# Side chains at the interface between a nanobody and a YcfA-like protein

An arginine on a strand of the target, a YcfA-like protein from Bacillota, offers a binder a positive charge, a long side chain to lie against, and backbone groups for hydrogen bonding. The site also includes valine-rich strands and a positively charged stretch of helix.

Target sequence: MPPKFGDLKRYCEKNGWVLVRSSDHWYYENVLAEGTVLRTKVSRAVHKEIPKQLWQRILKKQLKITEKEFWESL

Starting nanobody (VHH): EVQLLESGGGEVQPGGSLRLSCAASGFTFSLDPISWYRQAPGKQREWVSTIFPTGTTAYAESVKGRFTISRDNAKNTLYLQMSSLRAEDTAVYYCAKPDRDEEDPDGDNDVKQYWGQGTLVTVKP

Numbering runs sequentially along each chain, without an antibody scheme. The arginine is target R39. The binder's CDR3 loop covers it and extends to target R57, K61 and Q62 in the helix. CDR1, CDR2 and part of the framework meet the patch around target V18, V20, V31 and V37.

Structures and outcomes are computed, not measured, with each effect drawn from a comparison of modelled interfaces. Every variant is ranked against the parent sequence, the best design up to that point.

## 1. D106Y

Predicted affinity decreases with D106Y in CDR3. The aspartate forms a salt bridge with target K41, whereas the tyrosine variant cannot be placed reliably. The substitution removes charge and adds bulk, and this trial alone cannot separate the two.

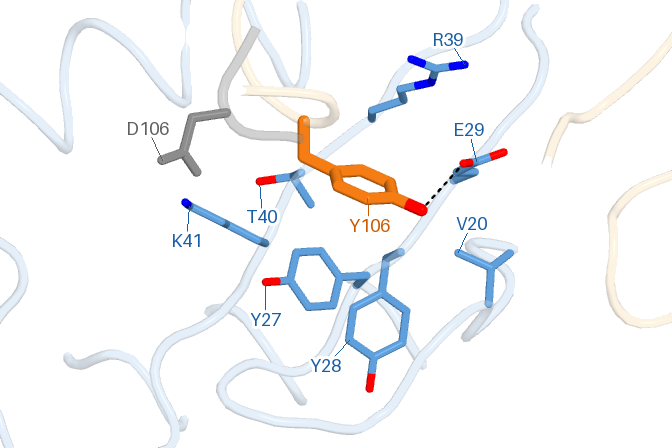
D106Y, with the old side chain in gray, the new one in orange, and target residues including Y27, R39 and K41 in blue. Only one of the repeated predictions is pictured each time, with dashes for its possible hydrogen bonds; the discussion ignores those that don't recur across predictions.

## 2. P105E

P105E, next door in CDR3, leaves predicted affinity about the same and is not kept. Proline rests against target Y27. Glutamate preserves that contact, adds a hydrogen bond to it and forms a salt bridge with target R21. Nearby, binder D106 gains a backbone hydrogen bond to target Q62, while binder D108 leaves target K61. New polar contacts may only repay the cost of shedding water and losing proline's rigidity.

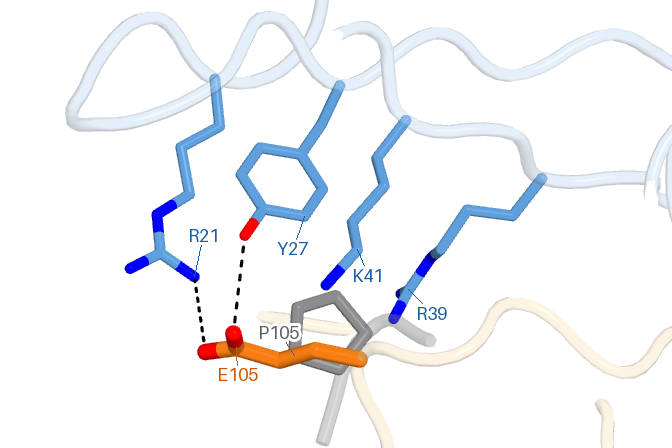
P105E beside target R21, Y27, R39 and K41.

## 3. N109D

The CDR3 substitution N109D is predicted to diminish binding sharply. Asparagine lies against target L38 and hydrogen-bonds to the backbone of target R39, K61 and Q62. With aspartate, no dependable bound arrangement emerges. The side chains are nearly identical in shape, but aspartate lacks the amide NH2, so hydrogen-bond donation probably matters here.

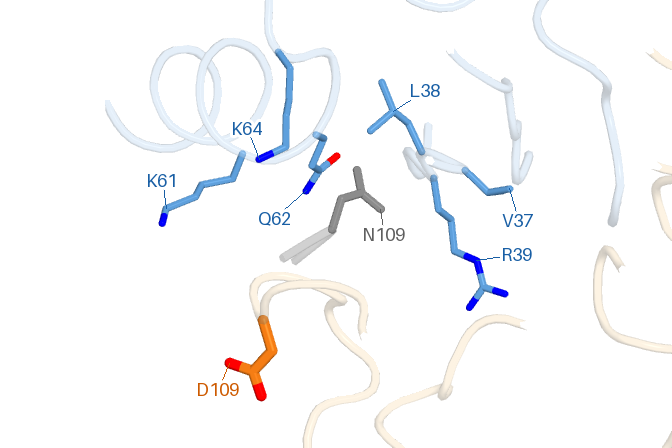
N109D laid onto the parent's pose, with target L38, R39, K61 and Q62.

## 4. D106N

Predicted affinity holds about steady with D106N, and the parent sequence stays. The salt bridge to target K41 disappears, and asparagine instead touches target R57 and makes a backbone hydrogen bond to target Q62. The charge therefore seems dispensable, which points to bulk as tyrosine's likelier problem.

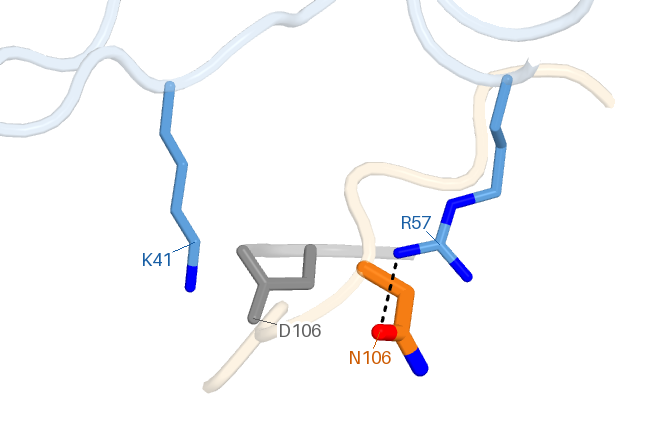
D106N with target K41 and R57.

## 5. R100Q

With R100Q in CDR3, predicted affinity decreases greatly. The arginine hydrogen-bonds to the backbone of target V37 and lies against target R39 despite their like charges. The glutamine variant's placement is uncertain. Arginines can stack their flat ends together, and here the reach and packing plausibly outweigh the repulsion.

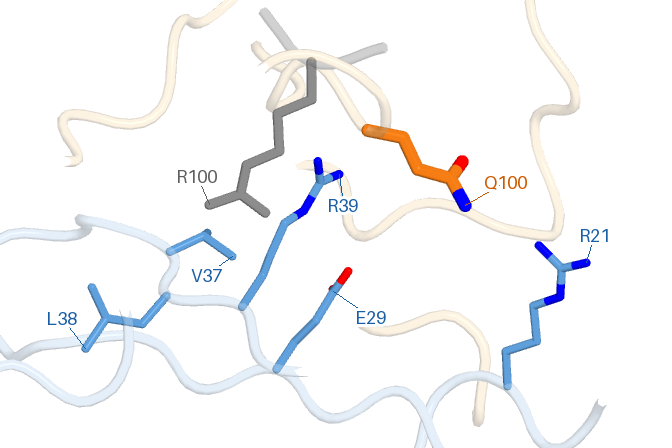
R100Q near target E29, V37 and R39.

## 6. Q113N

Q113N, late in CDR3, is predicted to boost binding and enters the parent sequence. Neither amide makes lasting contact with the target, but binder P98 now settles against target V37. The shorter side chain may act indirectly, by adjusting how the loop sits.

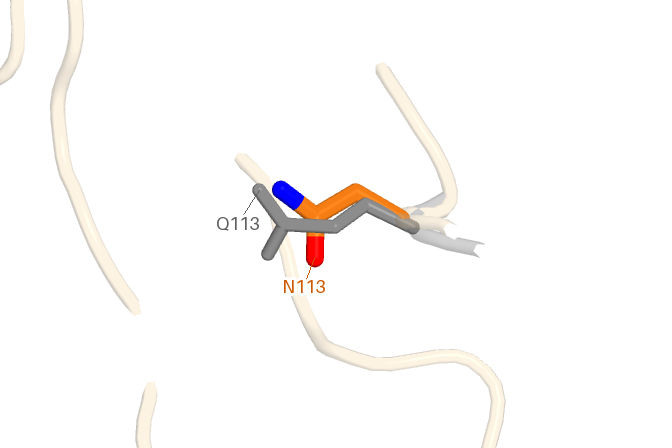
Q113N, with no target residue near enough to draw.

## 7. N109Y

N109Y brings a large decrease in predicted affinity. The variant has no well-defined position on the target. A bulky phenol probably cannot fit where the compact amide bonds to the backbone of target R39, K61 and Q62.

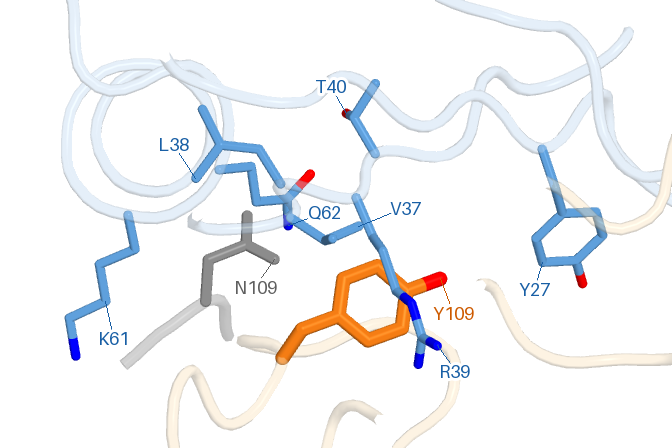
N109Y among target L38, R39, K61 and Q62.

## 8. P98H

P98H, at the base of CDR3, is predicted to diminish binding severely. Both residues touch target V37, so the contacts do not explain the loss. One possibility is that proline's restricted backbone helps shape the loop.

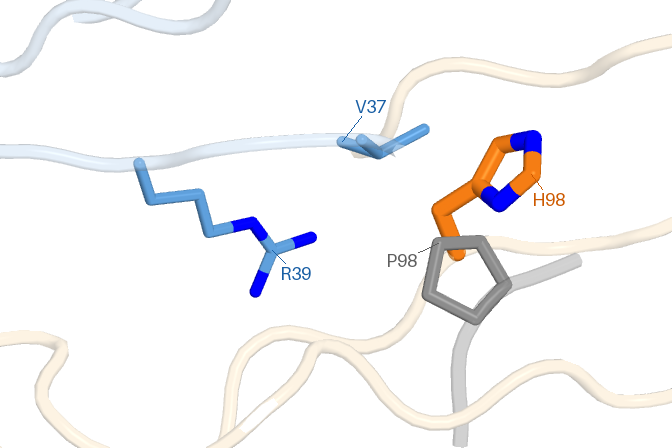
P98H next to target V37 and R39.

## 9. F52Q

Predicted affinity decreases steeply with F52Q in CDR2. The phenyl ring lies across target V18, E29, N30 and V31, while the glutamine variant yields no trustworthy complex. A polar amide is probably a poor cover for this valine-rich surface.

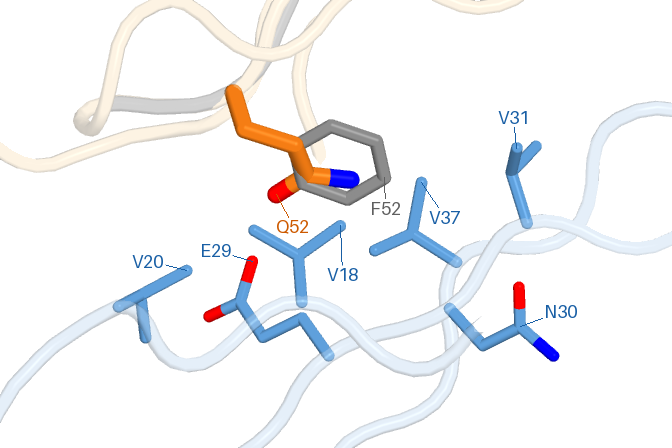
F52Q superimposed on the parent's pose, with target V18, V20, E29 and V31.

## 10. G107Y

Predicted affinity increases with G107Y in CDR3, which joins Q113N in the parent sequence. Glycine only grazes the target, whereas tyrosine nestles against target Y27, R39, T40, K41 and Q62. Aromatic rings suit the long hydrocarbon stems of arginine and lysine. That packing apparently outweighs the loss of binder P98's contact with target V37 and binder D110's salt bridge to target K61.

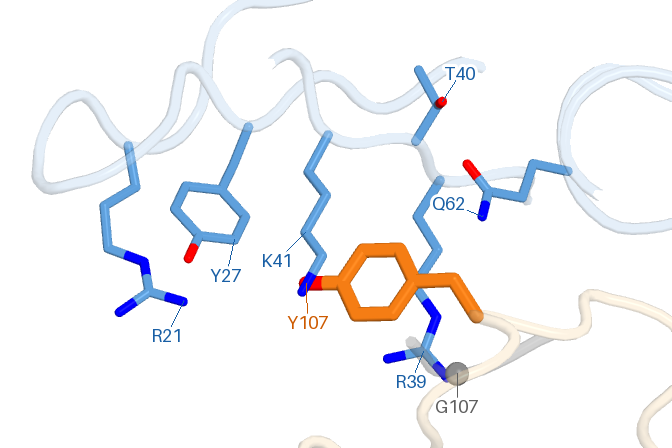
G107Y with target Y27, R39, T40, K41 and Q62.

## 11. S35D

S35D in CDR1 is predicted to diminish binding greatly. Serine just brushes target V37, and the aspartate variant finds no convincing fit. Enclosing a charge beside a nonpolar side chain is likely to be costly.

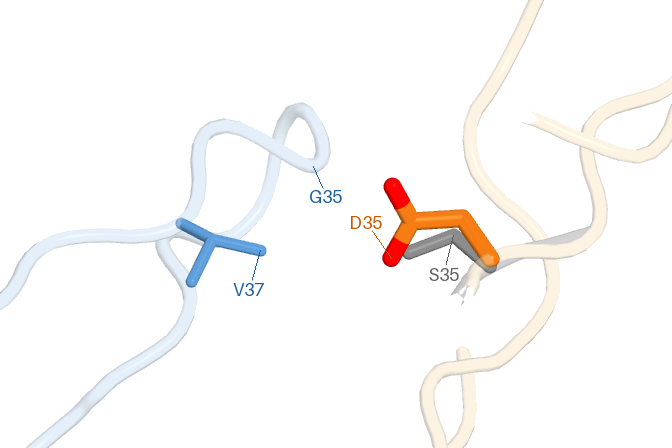
S35D laid onto the parent's pose, near target G35 and V37.

## 12. N109Q

N109Q decreases predicted affinity. Glutamine retains the amide but holds no steady contact, giving up target L38 and the backbone hydrogen bonds. Binder W47 also picks up target A33, while binder P33 loses target E29. Together with aspartate and tyrosine, this suggests that the position needs both asparagine's chemistry and its length.

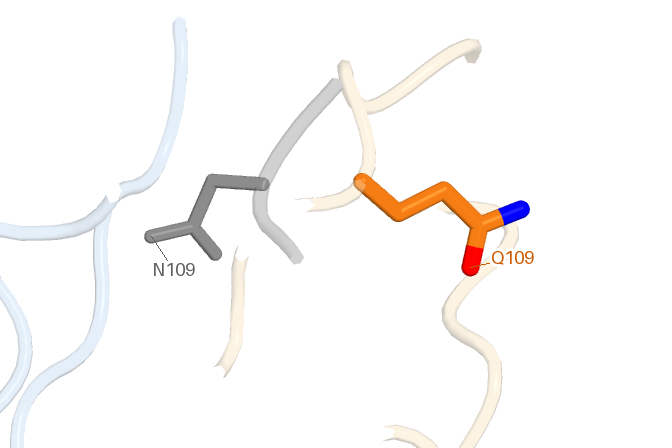
N109Q with the old binder laid onto the new pose and no target residue within drawing range.

## 13. S35V

Predicted affinity decreases with S35V. Like serine, valine scarcely reaches target V37, and binder T50 loses its contact with target V31. Charge is thus unlikely to be the only constraint at this position, since even a small branched side chain may disturb its neighbours.

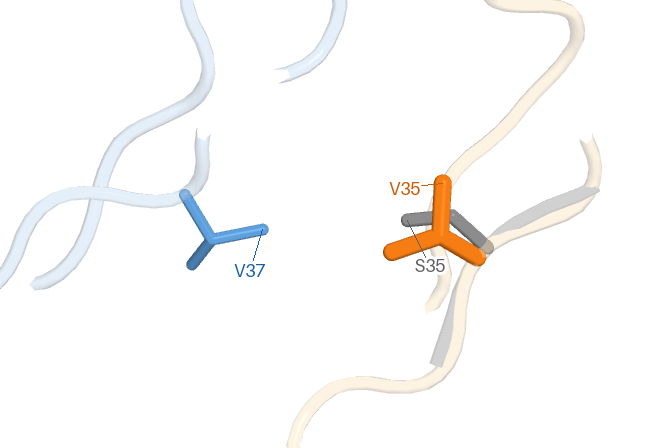
S35V beside target V37.

## 14. S35Y

S35Y is predicted to diminish binding sharply. Tyrosine does press against target V37, and binder F52 and N109 gain contacts with target V20 and R39, respectively. However, the binder's framework Y37 no longer rests on target G35. The substitutions at S35 together suggest a tight space suited to a small, uncharged residue.

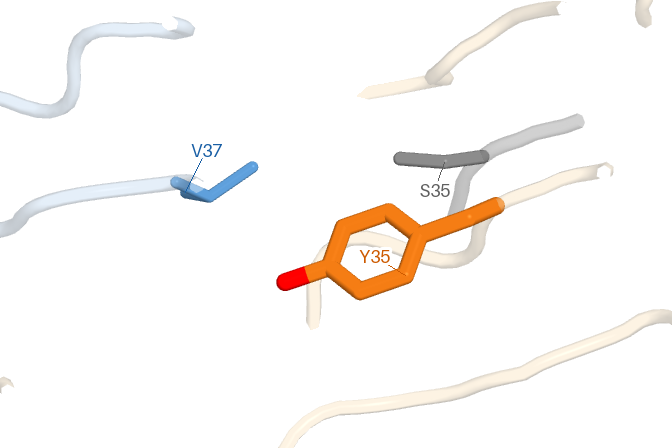
S35Y beside target V37.

## 15. F52L

F52L makes little difference to predicted affinity, so phenylalanine stays. Leucine covers much the same patch, gaining target V20 and dropping target N30. Binder A58, R100 and N109 gain contacts, while binder Y37 loses its hold on target G35. Set beside glutamine, this implies that hydrophobicity matters more than aromaticity here.

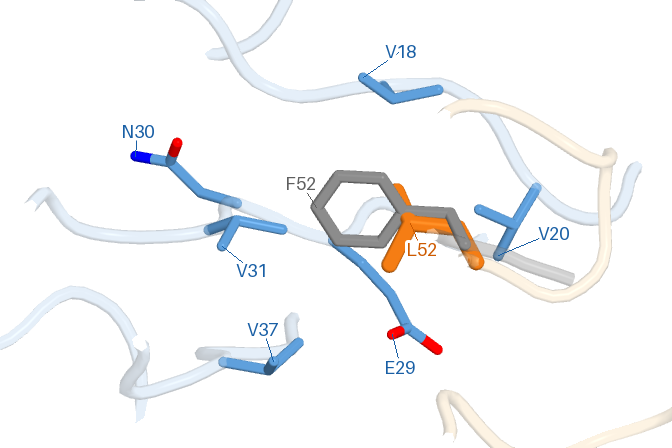
F52L with target V18, V20, E29, N30 and V31.

## 16. Y107T

Y107T is predicted to diminish binding. Threonine keeps none of the ring's contacts around target Y27, R39 and K41. Neighbouring contacts shift, with binder P105 meeting target R39 and Q62, but apparently do not compensate. The benefit of tyrosine therefore seems to come from its large ring, beyond simply replacing a flexible glycine.

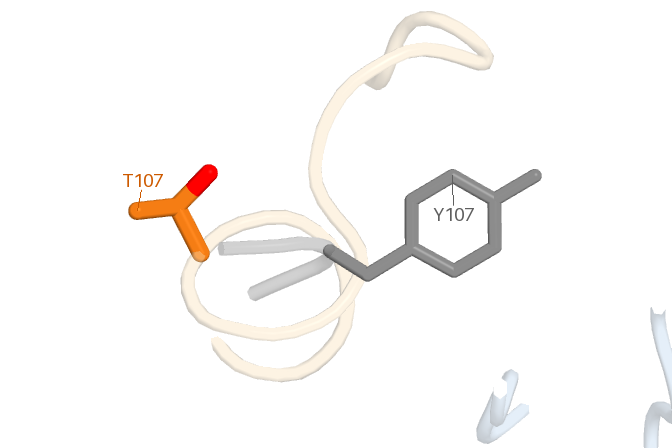
Y107T with the old binder superimposed on the new pose and no target residue close enough to show.

## 17. P53S

P53S in CDR2 increases predicted affinity and is carried forward. Proline and serine both merely skim target V20, so the contacts leave the gain unexplained. Serine might let the backbone beside binder F52 relax.

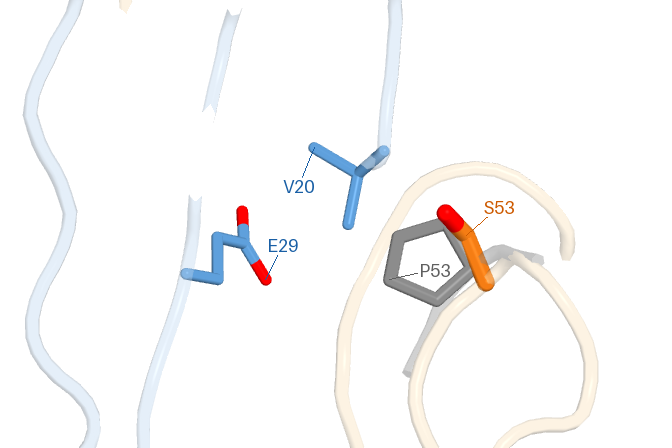
P53S near target V20 and E29.

## 18. D104W

With D104W in CDR3, predicted affinity decreases greatly. Aspartate hardly meets target R39, whereas tryptophan spreads over target V20, Y27, Y28, E29, R39 and T40. Meanwhile, binder D101 and D106 lose backbone hydrogen bonds to target R39 and Q62, respectively, and binder Y107 parts from target Y27. The indole seems to win its contacts by displacing more useful ones.

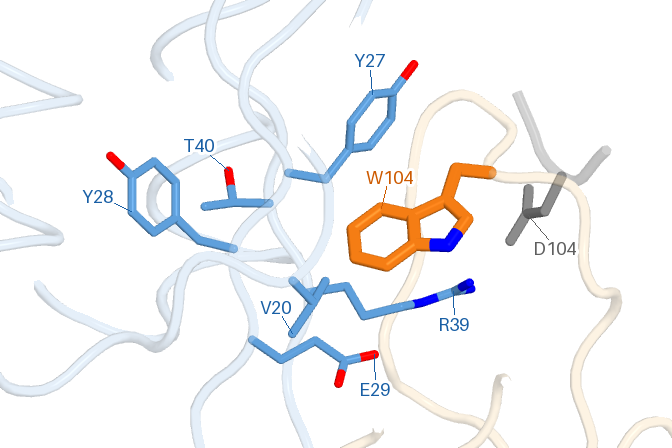
D104W with the old binder laid onto the new pose, showing target V20, Y27, E29 and R39.

## What the target asks of a binder

The best design is P53S+G107Y+Q113N. Its modelled interface is confident, and its predicted affinity is far above that of the start.

Final sequence: EVQLLESGGGEVQPGGSLRLSCAASGFTFSLDPISWYRQAPGKQREWVSTIFSTGTTAYAESVKGRFTISRDNAKNTLYLQMSSLRAEDTAVYYCAKPDRDEEDPDYDNDVKNYWGQGTLVTVKP

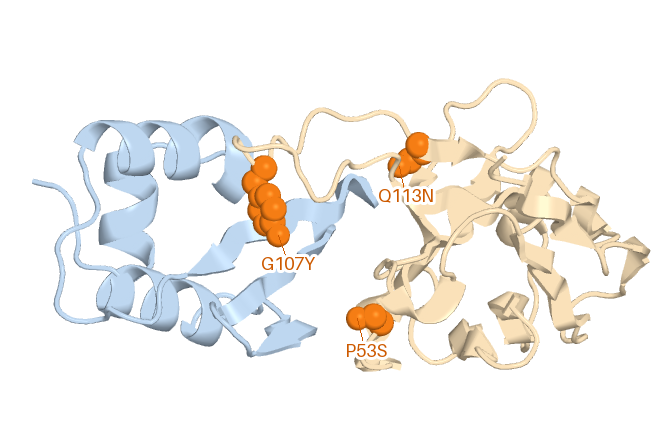
The final complex, with the target in pale blue, the binder in pale orange, and the side chains of P53S+G107Y+Q113N as orange spheres.

Around target R39 and the helix, the predictions favor a CDR3 with asparagine at 109 to bond to the target backbone, arginine at 100, and a broad ring such as tyrosine at 107. In the final complex, binder R100 also forms a salt bridge with target E29. Binder D106 and D110 pair with the target's basic residues, although a neutral amide serves about as well at 106.

Over the target's valines, the predictions favor a hydrophobic side chain, phenylalanine or leucine, at binder position 52, with framework Y37 and W47 lying against target G35. They also prefer binder S35, S53, P98 and N113, which make little or no direct contact and may support the shape of the binding surface.

The changes to avoid, by these predictions, are charge or added bulk at binder position 35, a polar amide at 52, large aromatics at 104 or 106, and replacement of P98, R100 or N109. Extra packing appears worthwhile where the loop can accept it while keeping its backbone hydrogen bonds to the target.